Mutational analysis of a minibinder against UPF0102 protein ENM20_04105

The target was the bacterial UPF0102 protein ENM20_04105.

Target sequence: MSPKTSSFARGRDAEERAAEYLERLGYRIIGRNVRVGRLGEIDLVAYDGEVLVFIEVKARSSKRFGLPEDALTLRKQRRLLEVARAYLSLSGLEGIVCRFDVIALELGAQPPAIRLYRNAFGSEEAL

Starting binder sequence: QLLPLNDDELSVDFDSEESYKAIMAQFRRYRKRLIESGKGSPERLARIDRNMEFLREQWKEMKQ

Computed backbone of the complex, before any changes:
Amino acid sequence: MSPKTSSFARGRDAEERAAEYLERLGYRIIGRNVRVGRLGEIDLVAYDGEVLVFIEVKARSSKRFGLPEDALTLRKQRRLLEVARAYLSLSGLEGIVCRFDVIALELGAQPPAIRLYRNAFGSEEAL
Amino acid sequence: QLLPLNDDELSVDFDSEESYKAIMAQFRRYRKRLIESGKGSPERLARIDRNMEFLREQWKEMKQ
């Protein structure tokens, strides 16, 4: 009988794996768990070259989510956009080219699988 | 560890000293631009200073 891993522990493990993966691809991680007031949180913020990238990390069960489960709901997309805009405003970065990526991490696979969806929603553009 | 934030406050878990230094330099440049352009109201400068202080404290906690 195997003990269950808490969702909190799996979430942090997934973020660490995602960050390592992005660094191998040449992303430069700026920060993790970036929060702006009570608007919400962005899992990872990084540069891909000169483009600022806001990254959502999703952990998935391989069997339960074999379909395109990695897409974000429109509500989540709008929330991330709000948080990203606020980040840019507070940081004095309005007008910078940015985009949104999604990483899906399949923890049940052996070896664990990672899928990067560049520009998962919106366009690579100034906000 | 999550801390309560006011609506105009930023919290970051830093990945490295390089990321900390980059974000702090970004805030210093922004502050300088606001002063030089005459757009640095006391409220805006105070907001920047609060965020820099908060981020500095988060970095110190990570180093320990």

All structures and binding outcomes described here were predicted by computation, and none was measured.

In round 1, D15R severely impaired predicted binding relative to the starting design, which served as the baseline. Binder D15, in a loop, had rested against target R32 and formed a salt bridge with it, despite lying near the acidic target E23. With arginine, the binder could not be placed reliably. Turning the attraction to R32 into repulsion probably outweighed any benefit near E23, and D15 was kept.

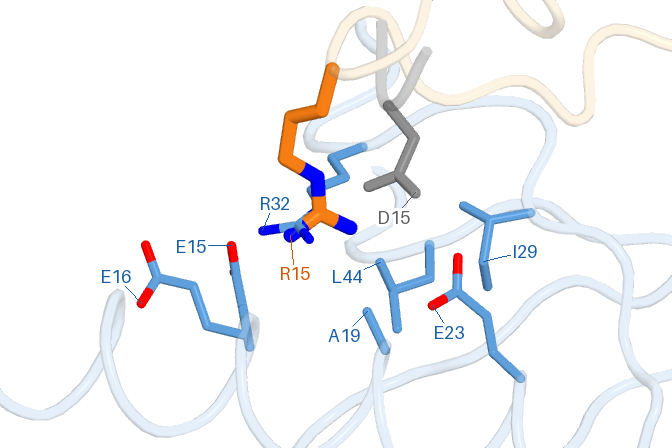
D15R overlaid on the earlier design's pose, with the old side chain in gray, the new one in orange and target residues, including E23, I29 and R32, in blue. Here and below, any dashes link polar atoms that lie close in one sampled model; some don't hold up in repeat predictions, and the text doesn't count them.

In round 2, D13K improved predicted binding. Binder D13, on the strand, had contacted target R32 and N33 and hydrogen-bonded to N33. Lysine preserved the packing and a backbone hydrogen bond with R32, but gave up the N33 interactions and brought positive charge near target R12 and R32. These contacts did not explain the gain. The variant became the baseline.

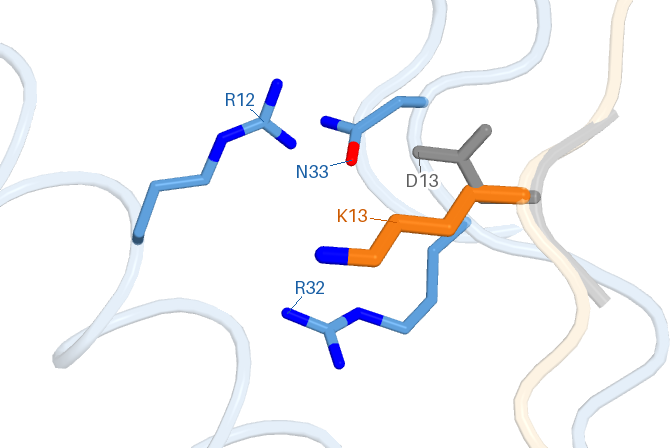
D13K with target R12, R32 and N33.

The round 3 variant, carrying L10I, A22D and I23Q, was modelled as a better binder than the baseline. On the binder strand, I10 retained leucine's contact with target Y87 and also reached target L90. In the first helix, Q23 exchanged nonpolar packing against target I30 for hydrogen bonds to target Y87 and S91, whose hydroxyl groups suit an amide partner. Binder position 22 went from grazing target I30 to grazing target R28.

Elsewhere, binder S19 and Q26 gained hydrogen bonds to the backbone of target I30 and G92, respectively. Binder L3 lost a backbone hydrogen bond to target R35, and binder V12 and D15 ceased packing against target G31 and R32, respectively. No single mutation could be credited, and all three were carried forward.

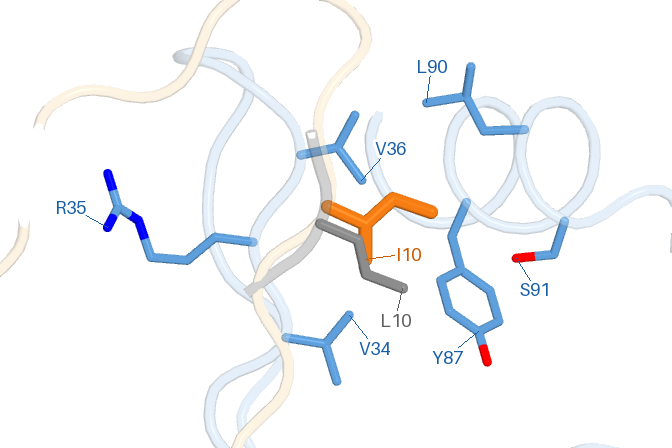
L10I with target V34, V36, Y87, L90 and their neighbors.

For I10M in round 4, the computed verdict was strongly unfavorable. Binder I10 had sat against target Y87 and L90, whereas the methionine variant had no dependable binding mode. A β-branched side chain favors strand geometry, and the longer, more flexible methionine may have supported both the strand and this hydrophobic contact less well. I10 was retained.

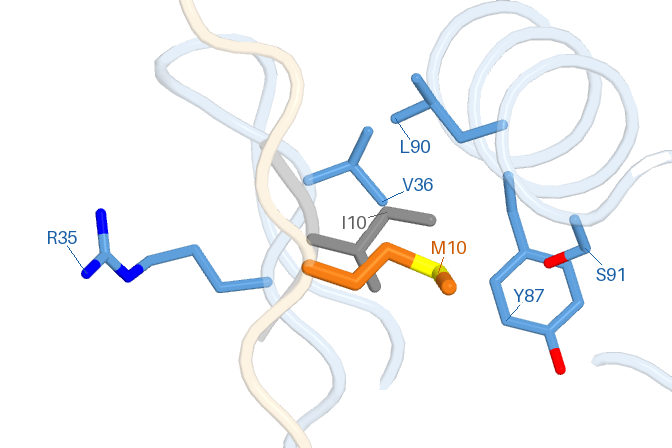
I10M with target R35, V36, Y87, L90 and S91.

In round 5, the binder with R47E was predicted to underperform the baseline by a wide margin. Binder R47, in the second helix, had leaned on target L90, and the position of the mutant on the target was uncertain. Glutamate is shorter and offers less aliphatic surface to a leucine, which may account for the loss, although the charge reversal could also have disturbed the binder itself. The mutation was discarded.

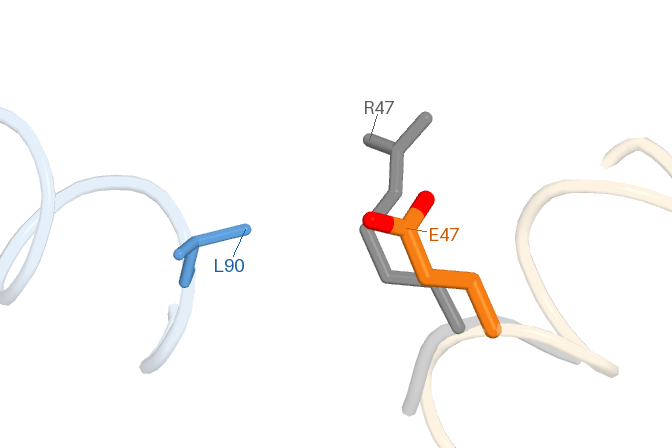
R47E superimposed on the earlier design's pose, beside target L90.

Against the target, the S19A variant of round 6 performed better than the baseline in the prediction. Binder S19, in the first helix, had packed against target I30 and hydrogen-bonded to its backbone. Alanine kept only the packing, so the hydrogen bond appeared dispensable. Its greater helix propensity and the fit of a small nonpolar group against isoleucine were plausible reasons for the gain. S19A joined the baseline.

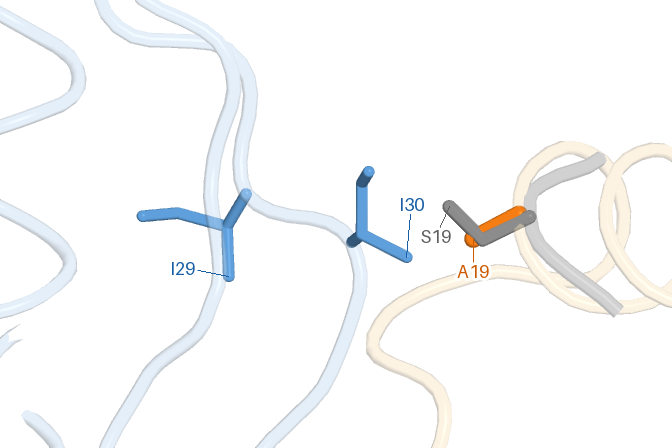
S19A with target I29 and I30.

In round 7, K13Q, A19V and Q26M together greatly impaired modelled binding. In the baseline, binder K13 lay against target R32 and N33, A19 met target I30, and Q26 touched target L93 while hydrogen-bonding to the backbone of target S91 and G92. No reliable complex emerged for the variant, which was dropped. Methionine cannot donate those hydrogen bonds and valine is less suited to a helix, but the individual effects were not separated.

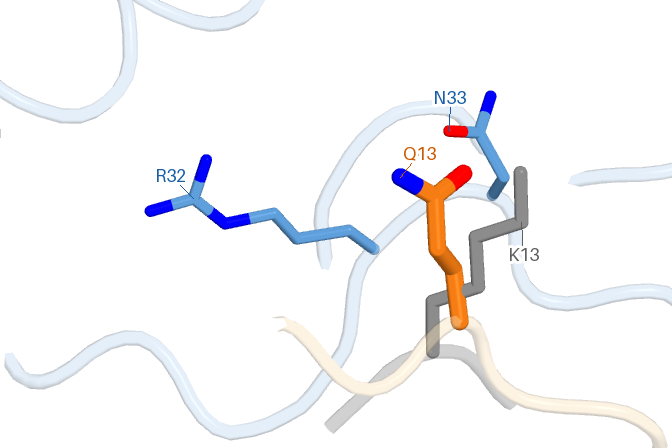
K13Q with target R32 and N33.

In round 8, L5I, D7E and D15E sharply weakened predicted binding. All three lay in binder loops. L5 had packed against target R35 and G37, and D7 had skimmed target V36, G37 and R38. D15 had contacted target I29, paired with the backbone of target I30 and formed the salt bridge to target R32. Although each mutation was conservative, the variant could not be positioned with confidence, suggesting that side-chain shape mattered in at least one loop. The baseline was unchanged.

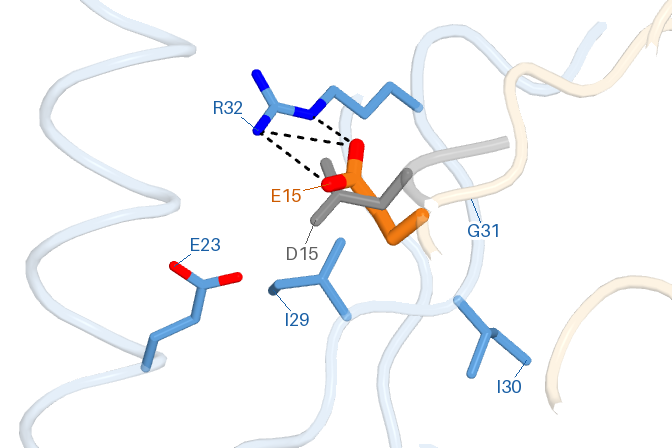
D15E with target E23 and I29 through R32.

The D8M variant of round 9 was modelled as a much worse binder than the baseline. Binder D8, a loop residue, had only brushed target L90. Methionine settled against target V36 and L39, while binder L5 lost its packing against target R35 and G37. The new hydrophobic contact may have drawn the loop out of a more useful arrangement, and it was not adopted.

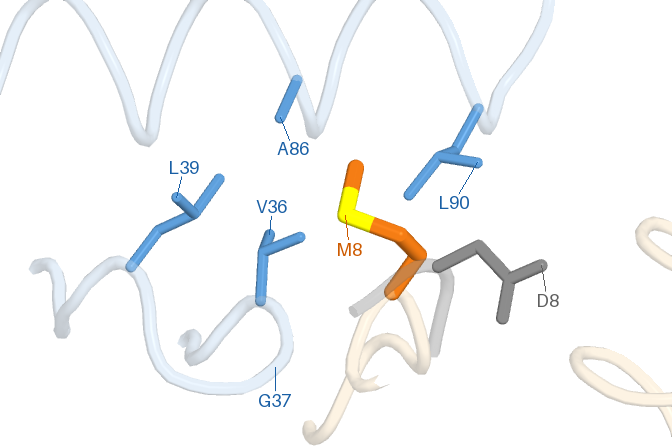
D8M with target V36, G37, L39, A86 and L90.

For L2R, S11G and D15E in round 10, the computed verdict was neutral. Binder position 2 made no persistent target contact as either residue. On the strand, G11 preserved serine's backbone hydrogen bond with target R35, an interaction that needs no side chain. Binder E15 reproduced the aspartate's contacts with target I29, I30 and R32, including the salt bridge, and remained near target E23. Set beside D15R, this suggested that charge mattered more than length at position 15. The mutations were not carried forward.

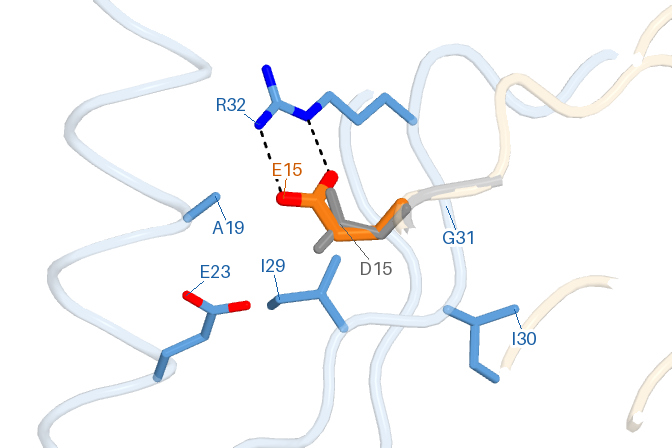
D15E with target residues including E23, I29, I30 and R32.

In round 11, the binder with L5D, D8Y and Y30N was predicted to fall far short of the baseline. Binder L5 had covered target R35 and G37, D8 had lain at the edge of target L90, and Y30, in the first helix, had rested on target S91 and G92. The variant lacked a well-defined pose and was rejected. Replacing leucine and an aromatic ring with short polar groups probably removed packing surface, though the bulky tyrosine at position 8 could also have contributed.

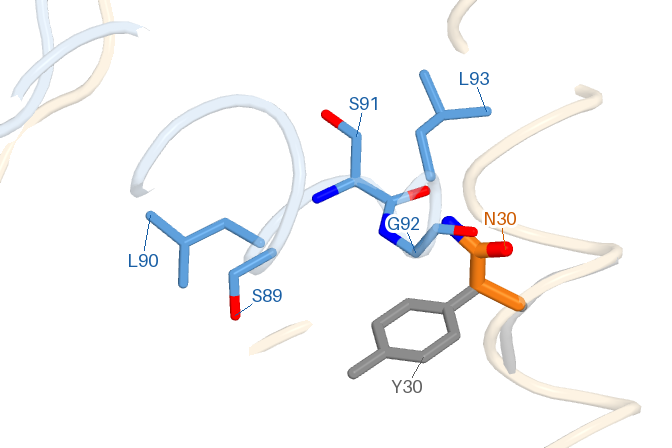
Y30N overlaid on the earlier design's pose, with target S89 through L93.

Against the target, the I10N, S11H and K13Y variant of round 12 performed far worse than the baseline in the prediction. All three mutations fell on the binder strand, where I10 had met target Y87 and L90, and S11 and K13 had paired with the backbone of target R35 and R32, respectively. No trustworthy placement was obtained. Polar asparagine seemed a poor match for the hydrophobic patch, but its effect was confounded with those of the two new rings. The baseline stood.

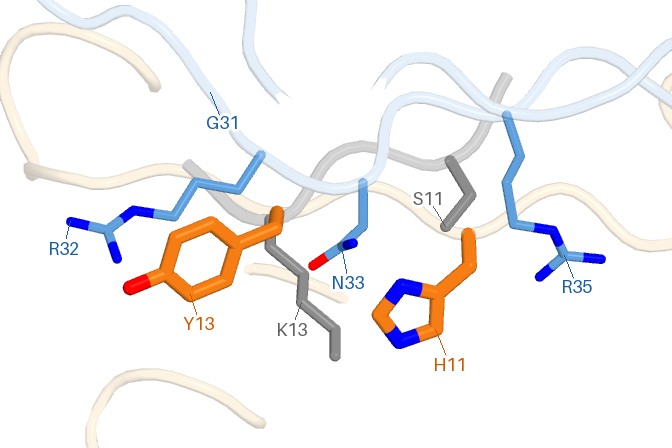
K13Y and S11H superimposed on the earlier design's pose, with target G31, R32, N33 and R35.

In round 13, D7E left predicted binding essentially unmoved. The binder loop residue still grazed target V36 and G37, though no longer R38, while binder D8 and F27 gained packing against target L90 and S91, respectively. These additions brought no evident benefit, and D7 was kept. With D7E tolerated alone and D15E tolerated in round 10, L5I became the likeliest cause of the round 8 loss, although a combined effect remained possible.

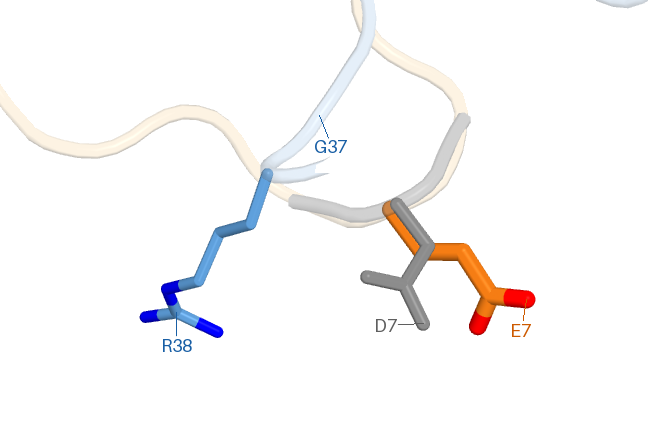
D7E with target G37 and R38.

In round 14, E9L, S11N and Y30Q greatly weakened computed binding. Binder E9, just before the strand, and S11 had made backbone hydrogen bonds with target G37 and R35, respectively, and Y30 had covered target S91 and G92. The variant had no clear binding mode and was set aside. Loss of the flat ring was one possible cause, and altered backbone preferences along the paired segment were another.

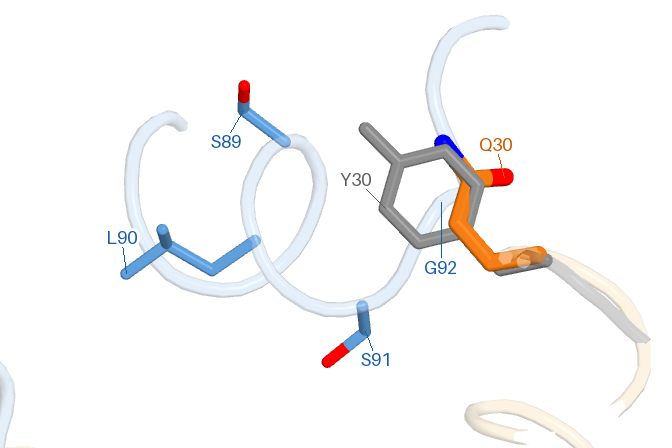
Y30Q overlaid on the earlier design's pose, with target S89 through G92.

The round 15 variant, with D7E, S11V and Q23W, was modelled as a far poorer binder than the baseline. Binder D7 had been peripheral, S11 had paired with target R35, and Q23 had hydrogen-bonded to target Y87 and S91. The mutant complex could not be modelled reliably. Because D7E alone had been neutral, suspicion fell on the other two mutations. Tryptophan may have been too large for the glutamine's polar site, but S11V was not excluded. None was kept.

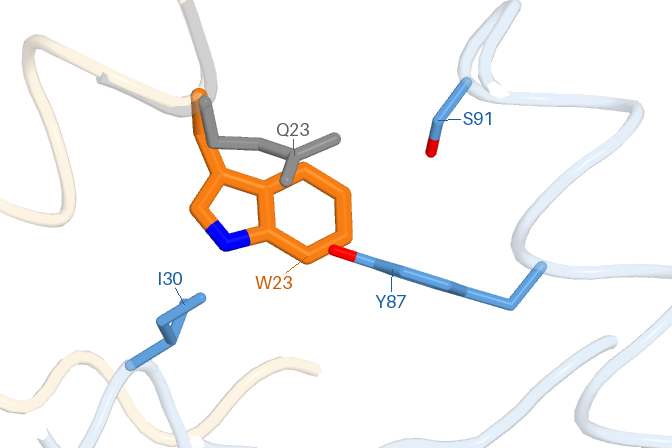
Q23W superimposed on the earlier design's pose, with target I30, Y87 and S91.

For F14S in round 16, the predicted effect on binding was highly unfavorable. Binder F14, on the strand, had made only glancing contact with target I30 and G31, yet the serine variant could not be placed with any certainty. Such light contact did not explain the loss. The ring may instead have supported the binder's own fold and held the strand in position. F14 was retained.

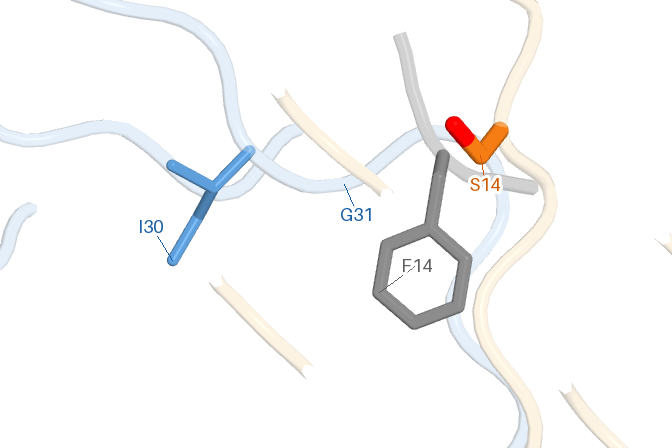
F14S with target I30 and G31.

In round 17, the binder with L5E, E9R and F27V was predicted to trail the baseline by a large margin. Binder L5 had packed against target R35 and G37, E9 had bonded to the G37 backbone, and F27, in the first helix, had lightly touched target L90 and S91. The variant yielded no convincing complex and was discarded. The result fitted a need for leucine at position 5, although the charge reversal or the smaller helix residue could equally have been responsible.

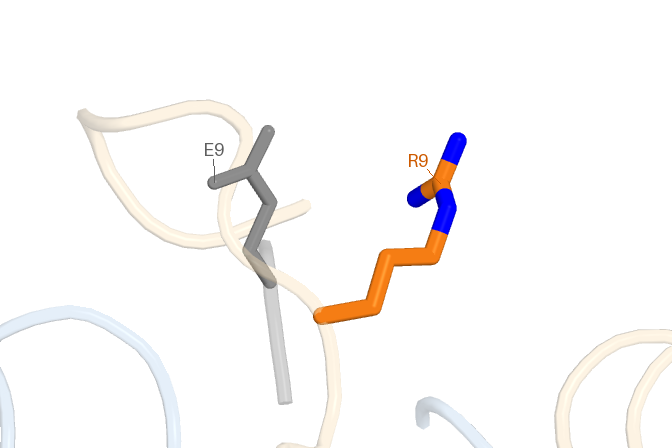
E9R, with no target residue near enough to be drawn.

Against the target, the D8I, Q23E and Y30F variant of round 18 performed much worse than the baseline in the prediction. Binder D8 had brushed target L90, Q23 had hydrogen-bonded to target Y87 and S91, and Y30 had lain over target S91 and G92. The variant's pose was unresolved. A hydrophobic residue at position 8 echoed D8M, glutamate replaced a hydrogen-bond donor with a charge, and phenylalanine removed a hydroxyl group. Any of these might have contributed, and none was adopted.

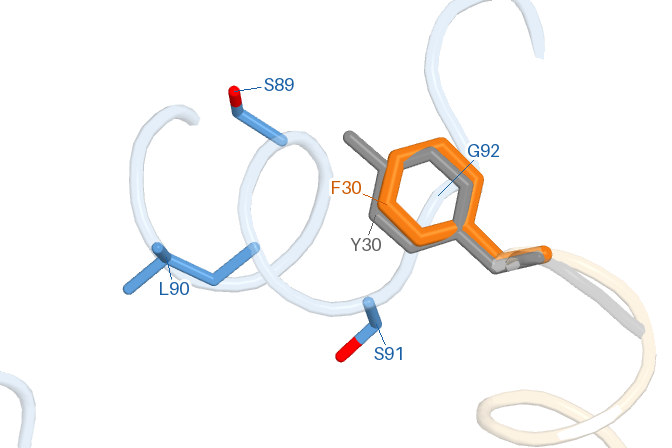
Y30F overlaid on the earlier design's pose, with target S89 through G92.

In round 19, R47E, now made on the baseline containing A19, again severely impaired predicted binding. Binder R47 had still packed against target L90, and the glutamate variant once more had no reliable placement. The agreement with round 5 supported a role for the arginine's length or charge, and R47 was kept.

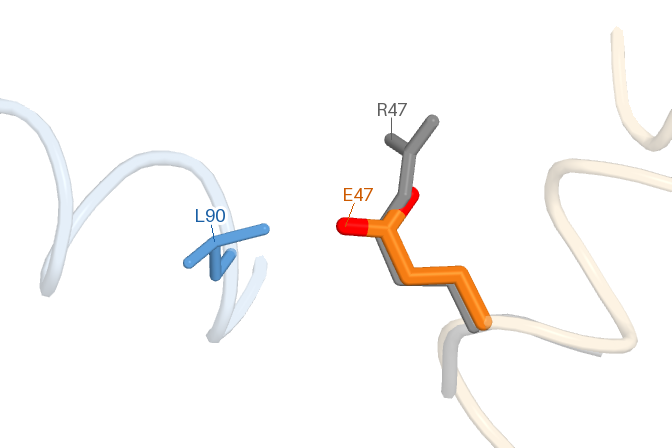
R47E laid onto the earlier design's pose, with target L90.

The best design overall was the round 6 baseline, which carried L10I, D13K, S19A, A22D and I23Q. It was predicted to bind far better than the starting design, and its interface was modelled with confidence.

Final binder sequence: QLLPLNDDEISVKFDSEEAYKDQMAQFRRYRKRLIESGKGSPERLARIDRNMEFLREQWKEMKQ

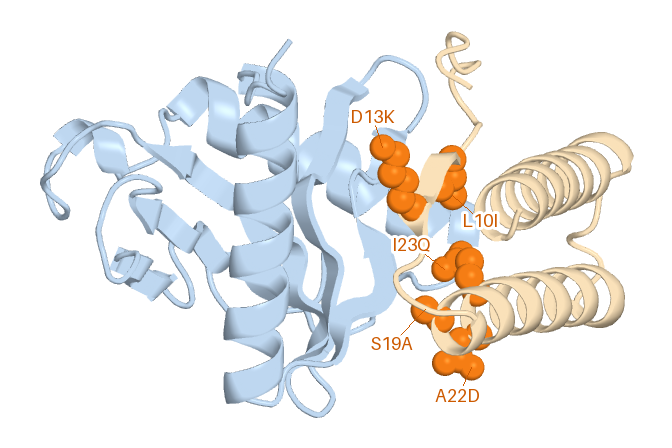
The final complex, with the target in pale blue, the binder in pale orange and the side chains that differ from the start as orange spheres.

Taken together, the predictions favored a binder whose backbone paired with the target segment from I30 to G37, with binder E9, S11, K13 and D15 hydrogen-bonded to target G37, R35, R32 and I30, respectively. Hydrophobic side chains accompanied this pairing: binder L5 lay against target R35 and G37, V12 against target V34, and I10 against target Y87 and L90. Binder position 15 favored an acidic partner for target R32, apparently either aspartate or glutamate. At position 13, lysine was preferred to aspartate for reasons that remained unclear.

On the binder helices, the predictions favored a small nonpolar A19 against target I30 and the long R47 against target L90. The best design also presented polar groups to the target, with Q23 bonding to target Y87 and S91, Q26 to the backbone of target S91 and G92, and R33 to that of G92. Binder D22 formed a salt bridge with target R28, and the Y30 ring covered target S91 and G92. None of these last five positions was tested alone.

The single mutations that the predictions argued against were arginine at binder position 15, glutamate at 47, methionine at 8 or 10, and serine in place of the lightly contacting F14. Replacing L5, Q23, Q26 or Y30 also appeared best avoided, although that evidence came only from combined mutations.